# Fitting a helical minibinder to a bacterial ACT domain protein

An exposed β-sheet sets a binder a mixed chemical problem: nonpolar side chains that are favorable to bury lie beside charged ones that are costly to take out of water. The site on this target, an ACT domain-containing protein from Gammaproteobacteria, is such a surface, bordered by loops and a short helix. All structures and binding effects described here are computed, not measured.

Target sequence: MNKALISVLGTDQPGIMAAVATVITEHGGNIENLSQTLLQSVFGALLMVSMPEDKQCEELHEALQQVGQKMRLSIHVDPWDEQLTPWQENTPEVQPYILTVIGPDRRGLVAEVSTHLARHGVNITNIQAIFKGGKNPMDNLMVFEVDVPRSTVMQDLRDALDEVGQRLDIEIDTQHRKIFESVSNISN

Starting binder sequence: SEEEEEEDREEEAELLRELKRLLRKLRYYIKLLRRKKARAARGEDDDDDDDDLTIAEIEQIIDYLIRKIIIVRALLKLVRRRMARRRKQQ

Structure prediction before any mutation:
Amino acid sequence: MNKALISVLGTDQPGIMAAVATVITEHGGNIENLSQTLLQSVFGALLMVSMPEDKQCEELHEALQQVGQKMRLSIHVDPWDEQLTPWQENTPEVQPYILTVIGPDRRGLVAEVSTHLARHGVNITNIQAIFKGGKNPMDNLMVFEVDVPRSTVMQDLRDALDEVGQRLDIEIDTQHRKIFESVSNISN
Amino acid sequence: SEEEEEEDREEEAELLRELKRLLRKLRYYIKLLRRKKARAARGEDDDDDDDDLTIAEIEQIIDYLIRKIIIVRALLKLVRRRMARRRKQQ
């Protein structure tokens, strides 16, 4: 089974996914996983596609390039290897956490938080700006979804993030996602 | 202004109601999960259960609810910080 990673980027317009998915289906492909987002007027998507072994990814690539030219989208098709990343092989046990970041929009916030997470071996699986406070620039909420190795000392990570929060005048909280005791802590 | 202060109190009340609703749903699904896991550990068939949800599906619902609860609590903190700023300026 041949697999391909497809990326789509460009100005949002109706019909992007219909055009891309139709071409994939016409070439015998199956969309195994899909993530799309809209950032203001910018469309972005990643698709993981399996192709029959008797189908050539080059023909799919060429057909998708025609879609991209017609709709003014940047579309890339890369072969995909199912092998675990070195990080996944070396860190088999992780626990999911959610970080909430509350406060004013600060230049460098993502870089600072991400750097401390990386230093502690923590992988970020998603970052999302949930709320920007409209008329009030002091009111922002950003959420980091992260995988924390079991070997990480959470208090050390929290202490580092608290120091960042004091420097940037923001509040960073860390919540375990899947333990029953986290439900008790949330009920407050 | 008085209009902004009332909007904040209304937002806080709405968020508190939503938080209570989410916590009730979460408690329900945690109980359901515990019941299904206990039945599976005894080797009992899921066919006799009153609902159609699998253990995996219940775990997904719980995960979704926890995420929403964390976000609602963070939004409550935001509203309360805004209200505190307004009182300090008065």

The binder has 90 residues, so every higher residue number below belongs to the target. Its helix 2 lies across the sheet, where Ile70, Ile71, Ala74, Leu75 and Leu78 cover a patch that includes target Ile98, Ile102, Ile130, Phe131 and Leu141. Binder Arg67, Lys77, Arg81, Arg82 and Arg85 pair with surrounding carboxylates, while helix 1 meets target Phe180 and Val183. Each step modifies the parent, the best design so far, and only a variant that scores above it is carried forward.

## Step 1: Arg73→Tyr

Arg73→Tyr, in helix 2, is predicted to impair binding. The arginine only grazes target Gln175, Asn185 and Asn188, whereas the tyrosine settles against Phe180 and the binder shifts. Helix 2 gains contacts, but binder Leu26 and Ile30 lose target Val183 and Phe180, respectively. The ring may win its place at the expense of helix 1.

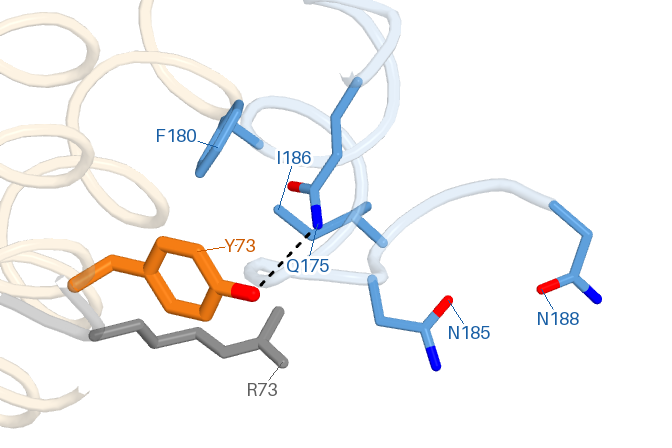
Arg73→Tyr, with the old side chain in gray, the new one in orange, and target residues including Gln175, Phe180 and Asn188 in blue. Each close-up shows one of several predicted models, with close polar atoms joined by dashes; the description keeps to bonds found in a majority of the models.

## Step 2: Arg85→His

Arg85→His, late in helix 2, is predicted to be tolerated, without gain. The arginine lies against target Met138 and forms a salt bridge with Asp139; the shorter histidine keeps neither contact. This peripheral ion pair seems to contribute little.

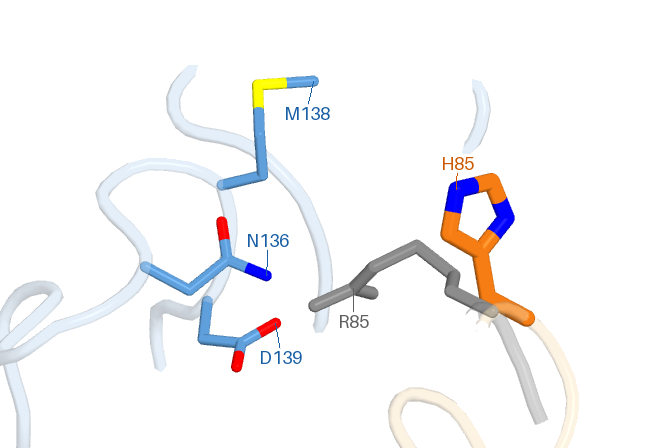
Arg85→His beside target Asn136, Met138 and Asp139.

## Step 3: Arg34→Ser

With Arg34→Ser in helix 1, the design scores level with the parent. Neither residue engages the target consistently here, and binder Leu26 loses its contact with target Val183 at no evident cost.

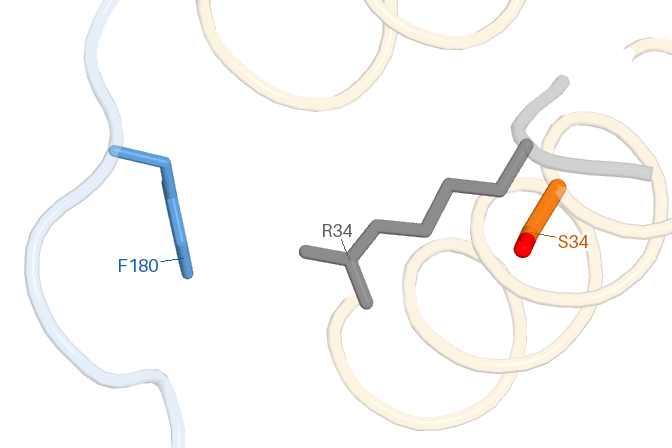
Arg34→Ser with target Phe180.

## Step 4: Arg27→Lys, Lys77→Gln and Leu78→Gln

Combining Arg27→Lys in helix 1 with Lys77→Gln and Leu78→Gln in helix 2 is predicted to be severely damaging. The variant cannot be placed reliably on the target, so only the old contacts can guide us.

In the parent, Arg27 merely brushes target Ser187. Lys77 rests on target Ile102 and pairs with Glu171 and Asp173, while Leu78 fits among Ile102, Phe131, Asp139 and Asn140. The glutamines remove a complementary charge and put a polar amide in a partly hydrophobic recess. Either could matter, but the three substitutions cannot be separated.

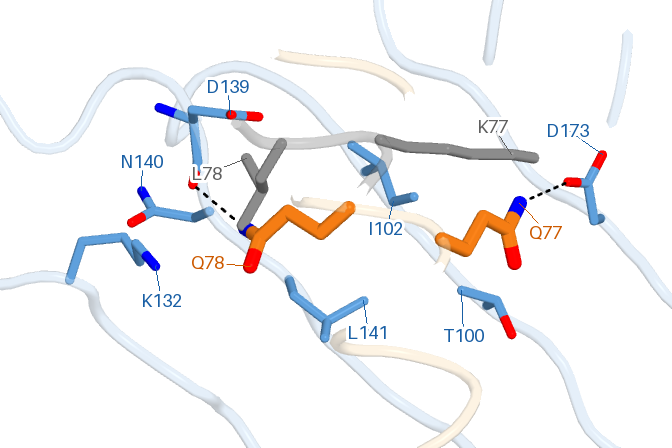
Lys77→Gln and Leu78→Gln among target residues including Ile102, Asp139, Leu141 and Asp173.

## Step 5: Asp63→Trp

The prediction is essentially unchanged by Asp63→Trp in helix 2. The aspartate forms a salt bridge with target Arg177, and the tryptophan instead leans on Pro96. An aromatic ring against proline is often favorable and may offset the lost ion pair.

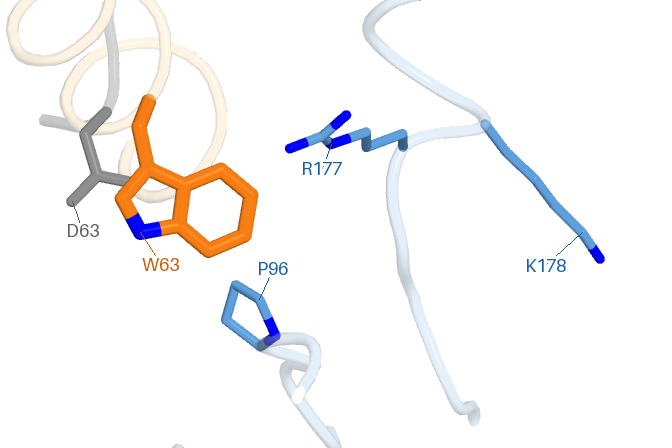
Asp63→Trp near target Pro96, Arg177 and Lys178.

## Step 6: Tyr64→Asp

Tyr64→Asp, in helix 2, comes out ahead in the prediction and is carried forward. Neither side chain makes a persistent contact with the target, and elsewhere there are only losses: binder Leu26 leaves target Val183, and binder Leu78 leaves Ile102. The contacts do not explain the gain.

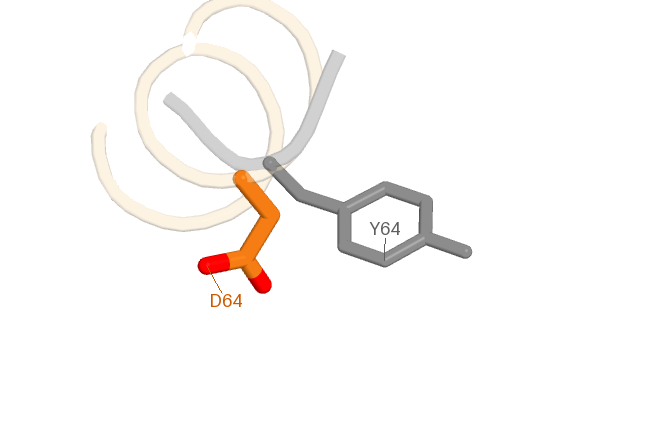
Tyr64→Asp, with no target residue near enough to be drawn.

## Step 7: Leu23→Phe, Arg80→Tyr and Arg81→Leu

Together, Leu23→Phe in helix 1 and Arg80→Tyr and Arg81→Leu in helix 2 score below the parent. Phe23 keeps the leucine's contact with target Ile186 but not Ser184, and Tyr80 gives up a marginal contact with Asn188. Leu81 hardly reaches target Ile102 and cannot reproduce the arginine's salt bridge to Glu171. Neighboring contacts also rearrange, with binder Leu78 regaining Ile102 and losing Asn140. The missing ion pair is a plausible cause, though it is not tested alone.

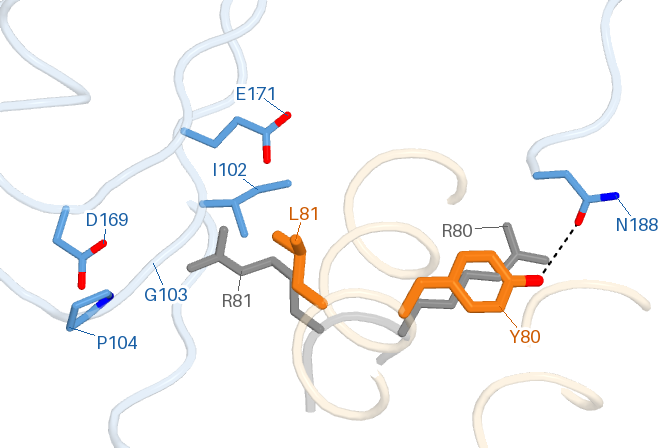
Arg80→Tyr and Arg81→Leu with target residues including Ile102, Glu171 and Asn188.

## Step 8: Ile62→Leu, Ile66→Thr and Leu75→Lys

The helix 2 substitutions Ile62→Leu, Ile66→Thr and Leu75→Lys are jointly predicted to improve binding, and all three enter the parent. Leu62 reaches target Phe180, where the isoleucine had no stable partner, and the smaller Thr66 preserves the contact with Arg177. Lys75 only skims target Ile130 and Leu141, giving up the leucine's closer fit to Leu141, while binder Ile71 gains Val143. The new nonpolar contacts may outweigh that loss, but the credit belongs to the set.

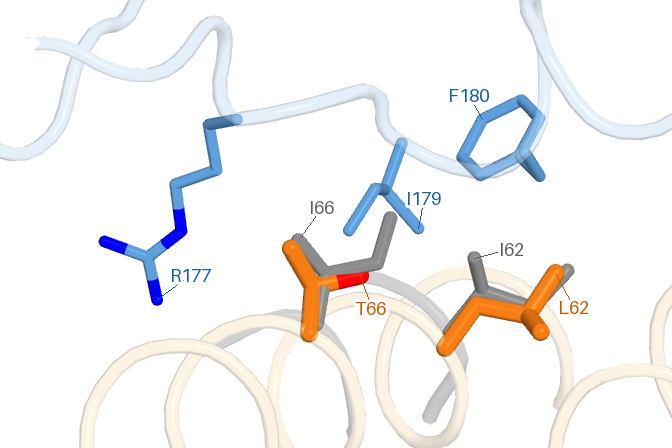
Ile62→Leu and Ile66→Thr beside target Arg177, Ile179 and Phe180.

## Step 9: Ile71→Val

Ile71→Val, in helix 2, is predicted to be neutral, so isoleucine stays. It sits against target Ile130 and Val143, whereas valine, one carbon smaller, makes only glancing contact with Leu141 and Val143. Tight filling of this spot appears unnecessary.

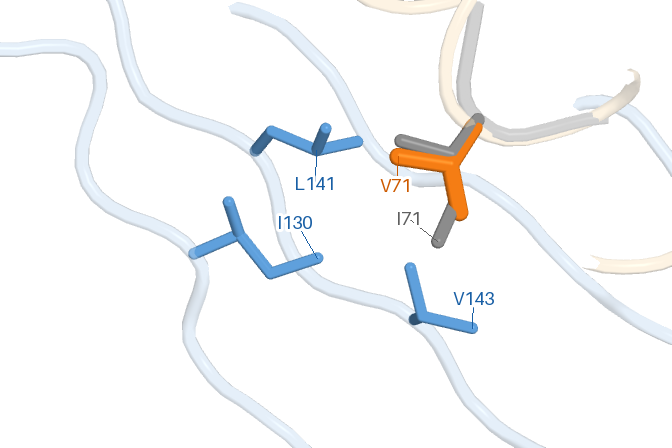
Ile71→Val with target Ile130, Leu141 and Val143.

## Step 10: Ile30→Lys

Ile30→Lys in helix 1 comes out neither ahead nor behind. The lysine abandons the isoleucine's contact with target Phe180, but binder Leu26 takes up that ring and binder Leu19 reaches Ile186. Helix 1 seems to have alternative ways of covering this nonpolar stretch.

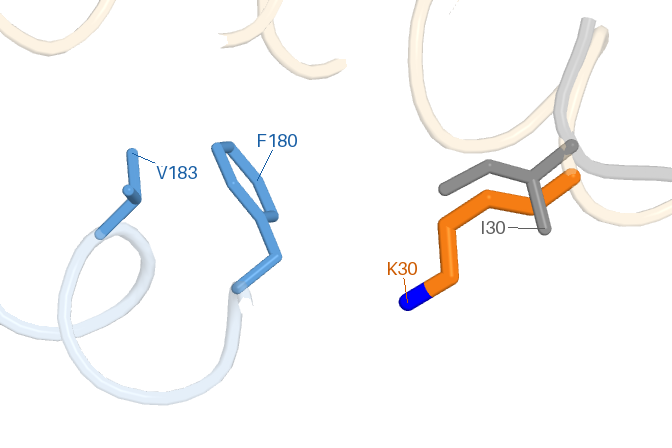
Ile30→Lys near target Phe180 and Val183.

## Step 11: Arg67→Gly

In helix 2, Arg67→Gly is predicted to be damaging. The arginine covers target Ile98, hydrogen-bonds to Gln128 and pairs with Glu145; glycine retains only faint contact with Ile98 and Arg177. Binder Ile71 also loses Ile130 and Val143, although Asp63 gains a backbone hydrogen bond to target Arg177. Removing the side chain probably leaves part of the sheet uncovered, and glycine's flexibility may destabilize the helix.

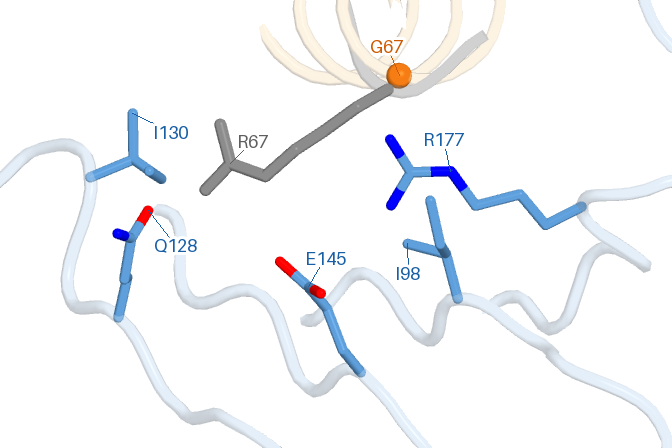
Arg67→Gly with target residues including Ile98, Gln128 and Glu145.

## Step 12: Lys77→Arg

Lys77→Arg, also in helix 2, scores about the same as the parent. Arginine keeps the contact with target Ile102 but, despite its charge, lacks the lysine's salt bridges to Glu171 and Asp173. Nearby, binder Arg81 settles against Glu171, while Ile71 loses target Ile130. A long cationic side chain over Ile102 may matter more than the exact pairing.

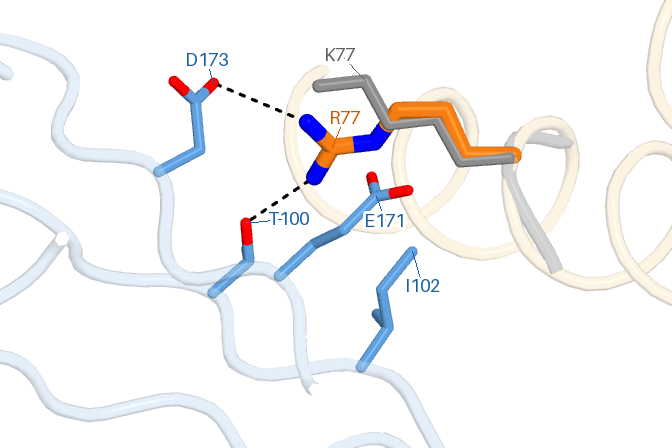
Lys77→Arg beside target Thr100, Ile102, Glu171 and Asp173.

## Step 13: Leu78→Tyr

The helix 2 variant Leu78→Tyr comes out behind in the prediction. Tyrosine keeps the leucine's contacts with target Ile102, Phe131 and Asp139, adds Asn140 and Leu141, and hydrogen-bonds to the Asp139 backbone. That aspartate switches its salt bridge from binder Arg82 to Arg81. The added contacts bring no benefit, perhaps because the ring crowds the recess or its hydroxyl is costly to bury.

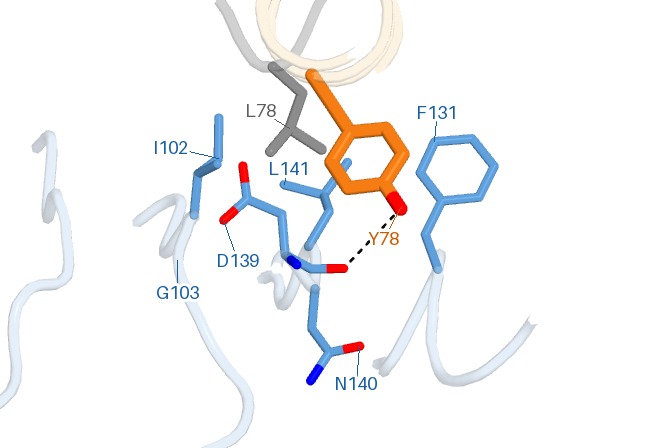
Leu78→Tyr among target residues including Ile102, Phe131, Asp139 and Leu141.

## Step 14: Arg85→Glu

The charge reversal Arg85→Glu is predicted to be tolerated, leaving the parent in place. Contacts with target Met138 and Asp139 disappear, as does the salt bridge from binder Arg81 to Glu171. As with histidine, this end of helix 2 looks permissive. The result also cautions against blaming step 7 on the Arg81 ion pair alone.

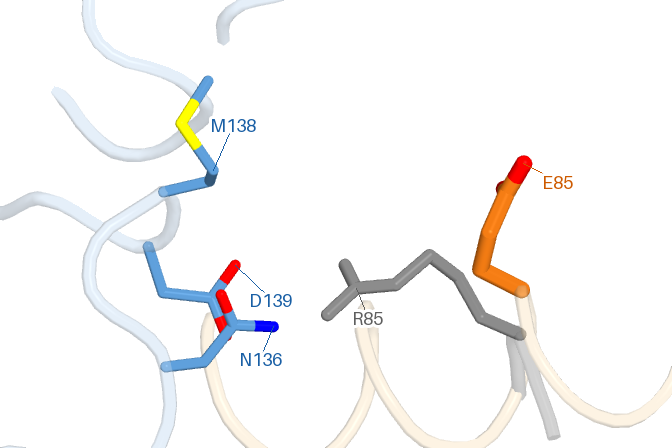
Arg85→Glu near target Asn136, Met138 and Asp139.

## Step 15: Arg67→Leu

Arg67→Leu is predicted to be advantageous and is kept. Leucine forfeits the hydrogen bond to target Gln128 and the salt bridge to Glu145, yet lies against both Ile98 and Glu145. Elsewhere, binder Leu26 gains target Phe180, Arg27 gains Ile186, and Leu62 moves from Phe180 to Glu181. Read alongside glycine, this suggests that position 67 needs a helix-favoring side chain that covers Ile98, which leucine provides with less flexibility to lose than arginine.

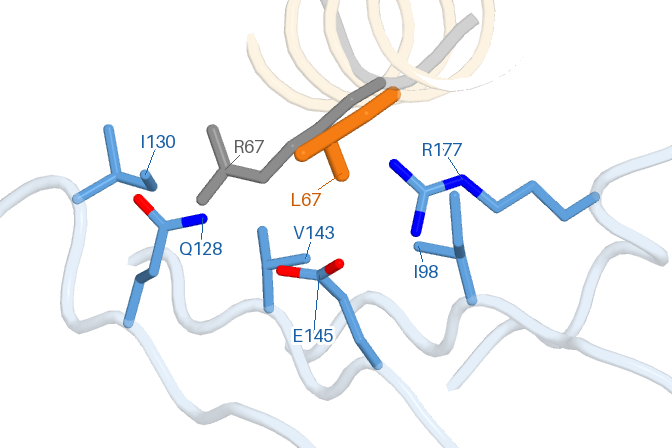
Arg67→Leu with target residues including Ile98, Gln128 and Glu145.

## The final design

The design from step 15 is the best overall and scores far above the start, with a confidently predicted interface. It carries Ile62→Leu, Tyr64→Asp, Ile66→Thr, Arg67→Leu and Leu75→Lys, all in helix 2.

Final binder sequence: SEEEEEEDREEEAELLRELKRLLRKLRYYIKLLRRKKARAARGEDDDDDDDDLTIAEIEQILDDLTLKIIIVRAKLKLVRRRMARRRKQQ

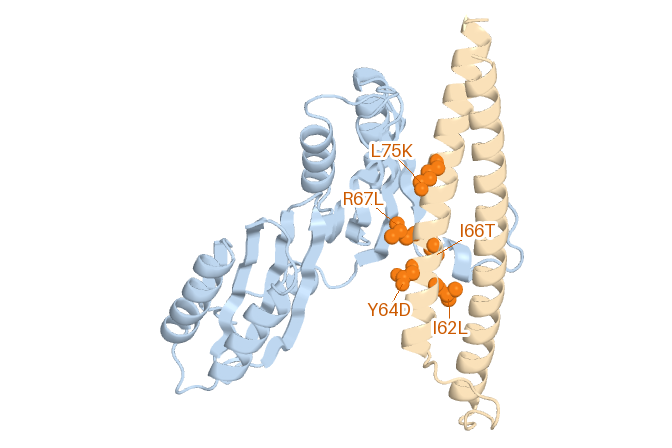
The whole final complex, with the target in pale blue, the binder in pale orange, and side chains that differ from the start as orange spheres.

## What this target wants from a binder

The predictions favor a helix that lays an aliphatic stripe across the sheet. Binder Leu67 and Ile70 cover target Ile98, Ile71 meets Val143, Ala74 sits over Thr100 and Leu141, and Leu78 meets Ile102 and Phe131. Leucine is preferred to arginine or glycine at 67 and to tyrosine at 78, while 71 also accepts valine. Positions 70 and 74 are never varied, so their roles rest on modelled contacts alone.

Beside the stripe, the favored designs keep basic residues near target Glu171 and Asp173: lysine or arginine at binder position 77 and, less certainly, arginine at 81. The salt bridges from positions 63 and 85 appear replaceable. Target Phe180 and Ile186 receive largely nonpolar cover, including binder Leu26, Ile30 and Ile69. Binder Leu62, Thr66 and Lys75 are favored as a group, and Asp64 for reasons the interface does not reveal.

The predictions argue against glycine at binder position 67, tyrosine at 73 or 78, and especially the combination of glutamines at 77 and 78 with lysine at 27. On this sheet, they favor a well-sized nonpolar side chain at 67 and 78 over one that offers an extra hydrogen bond.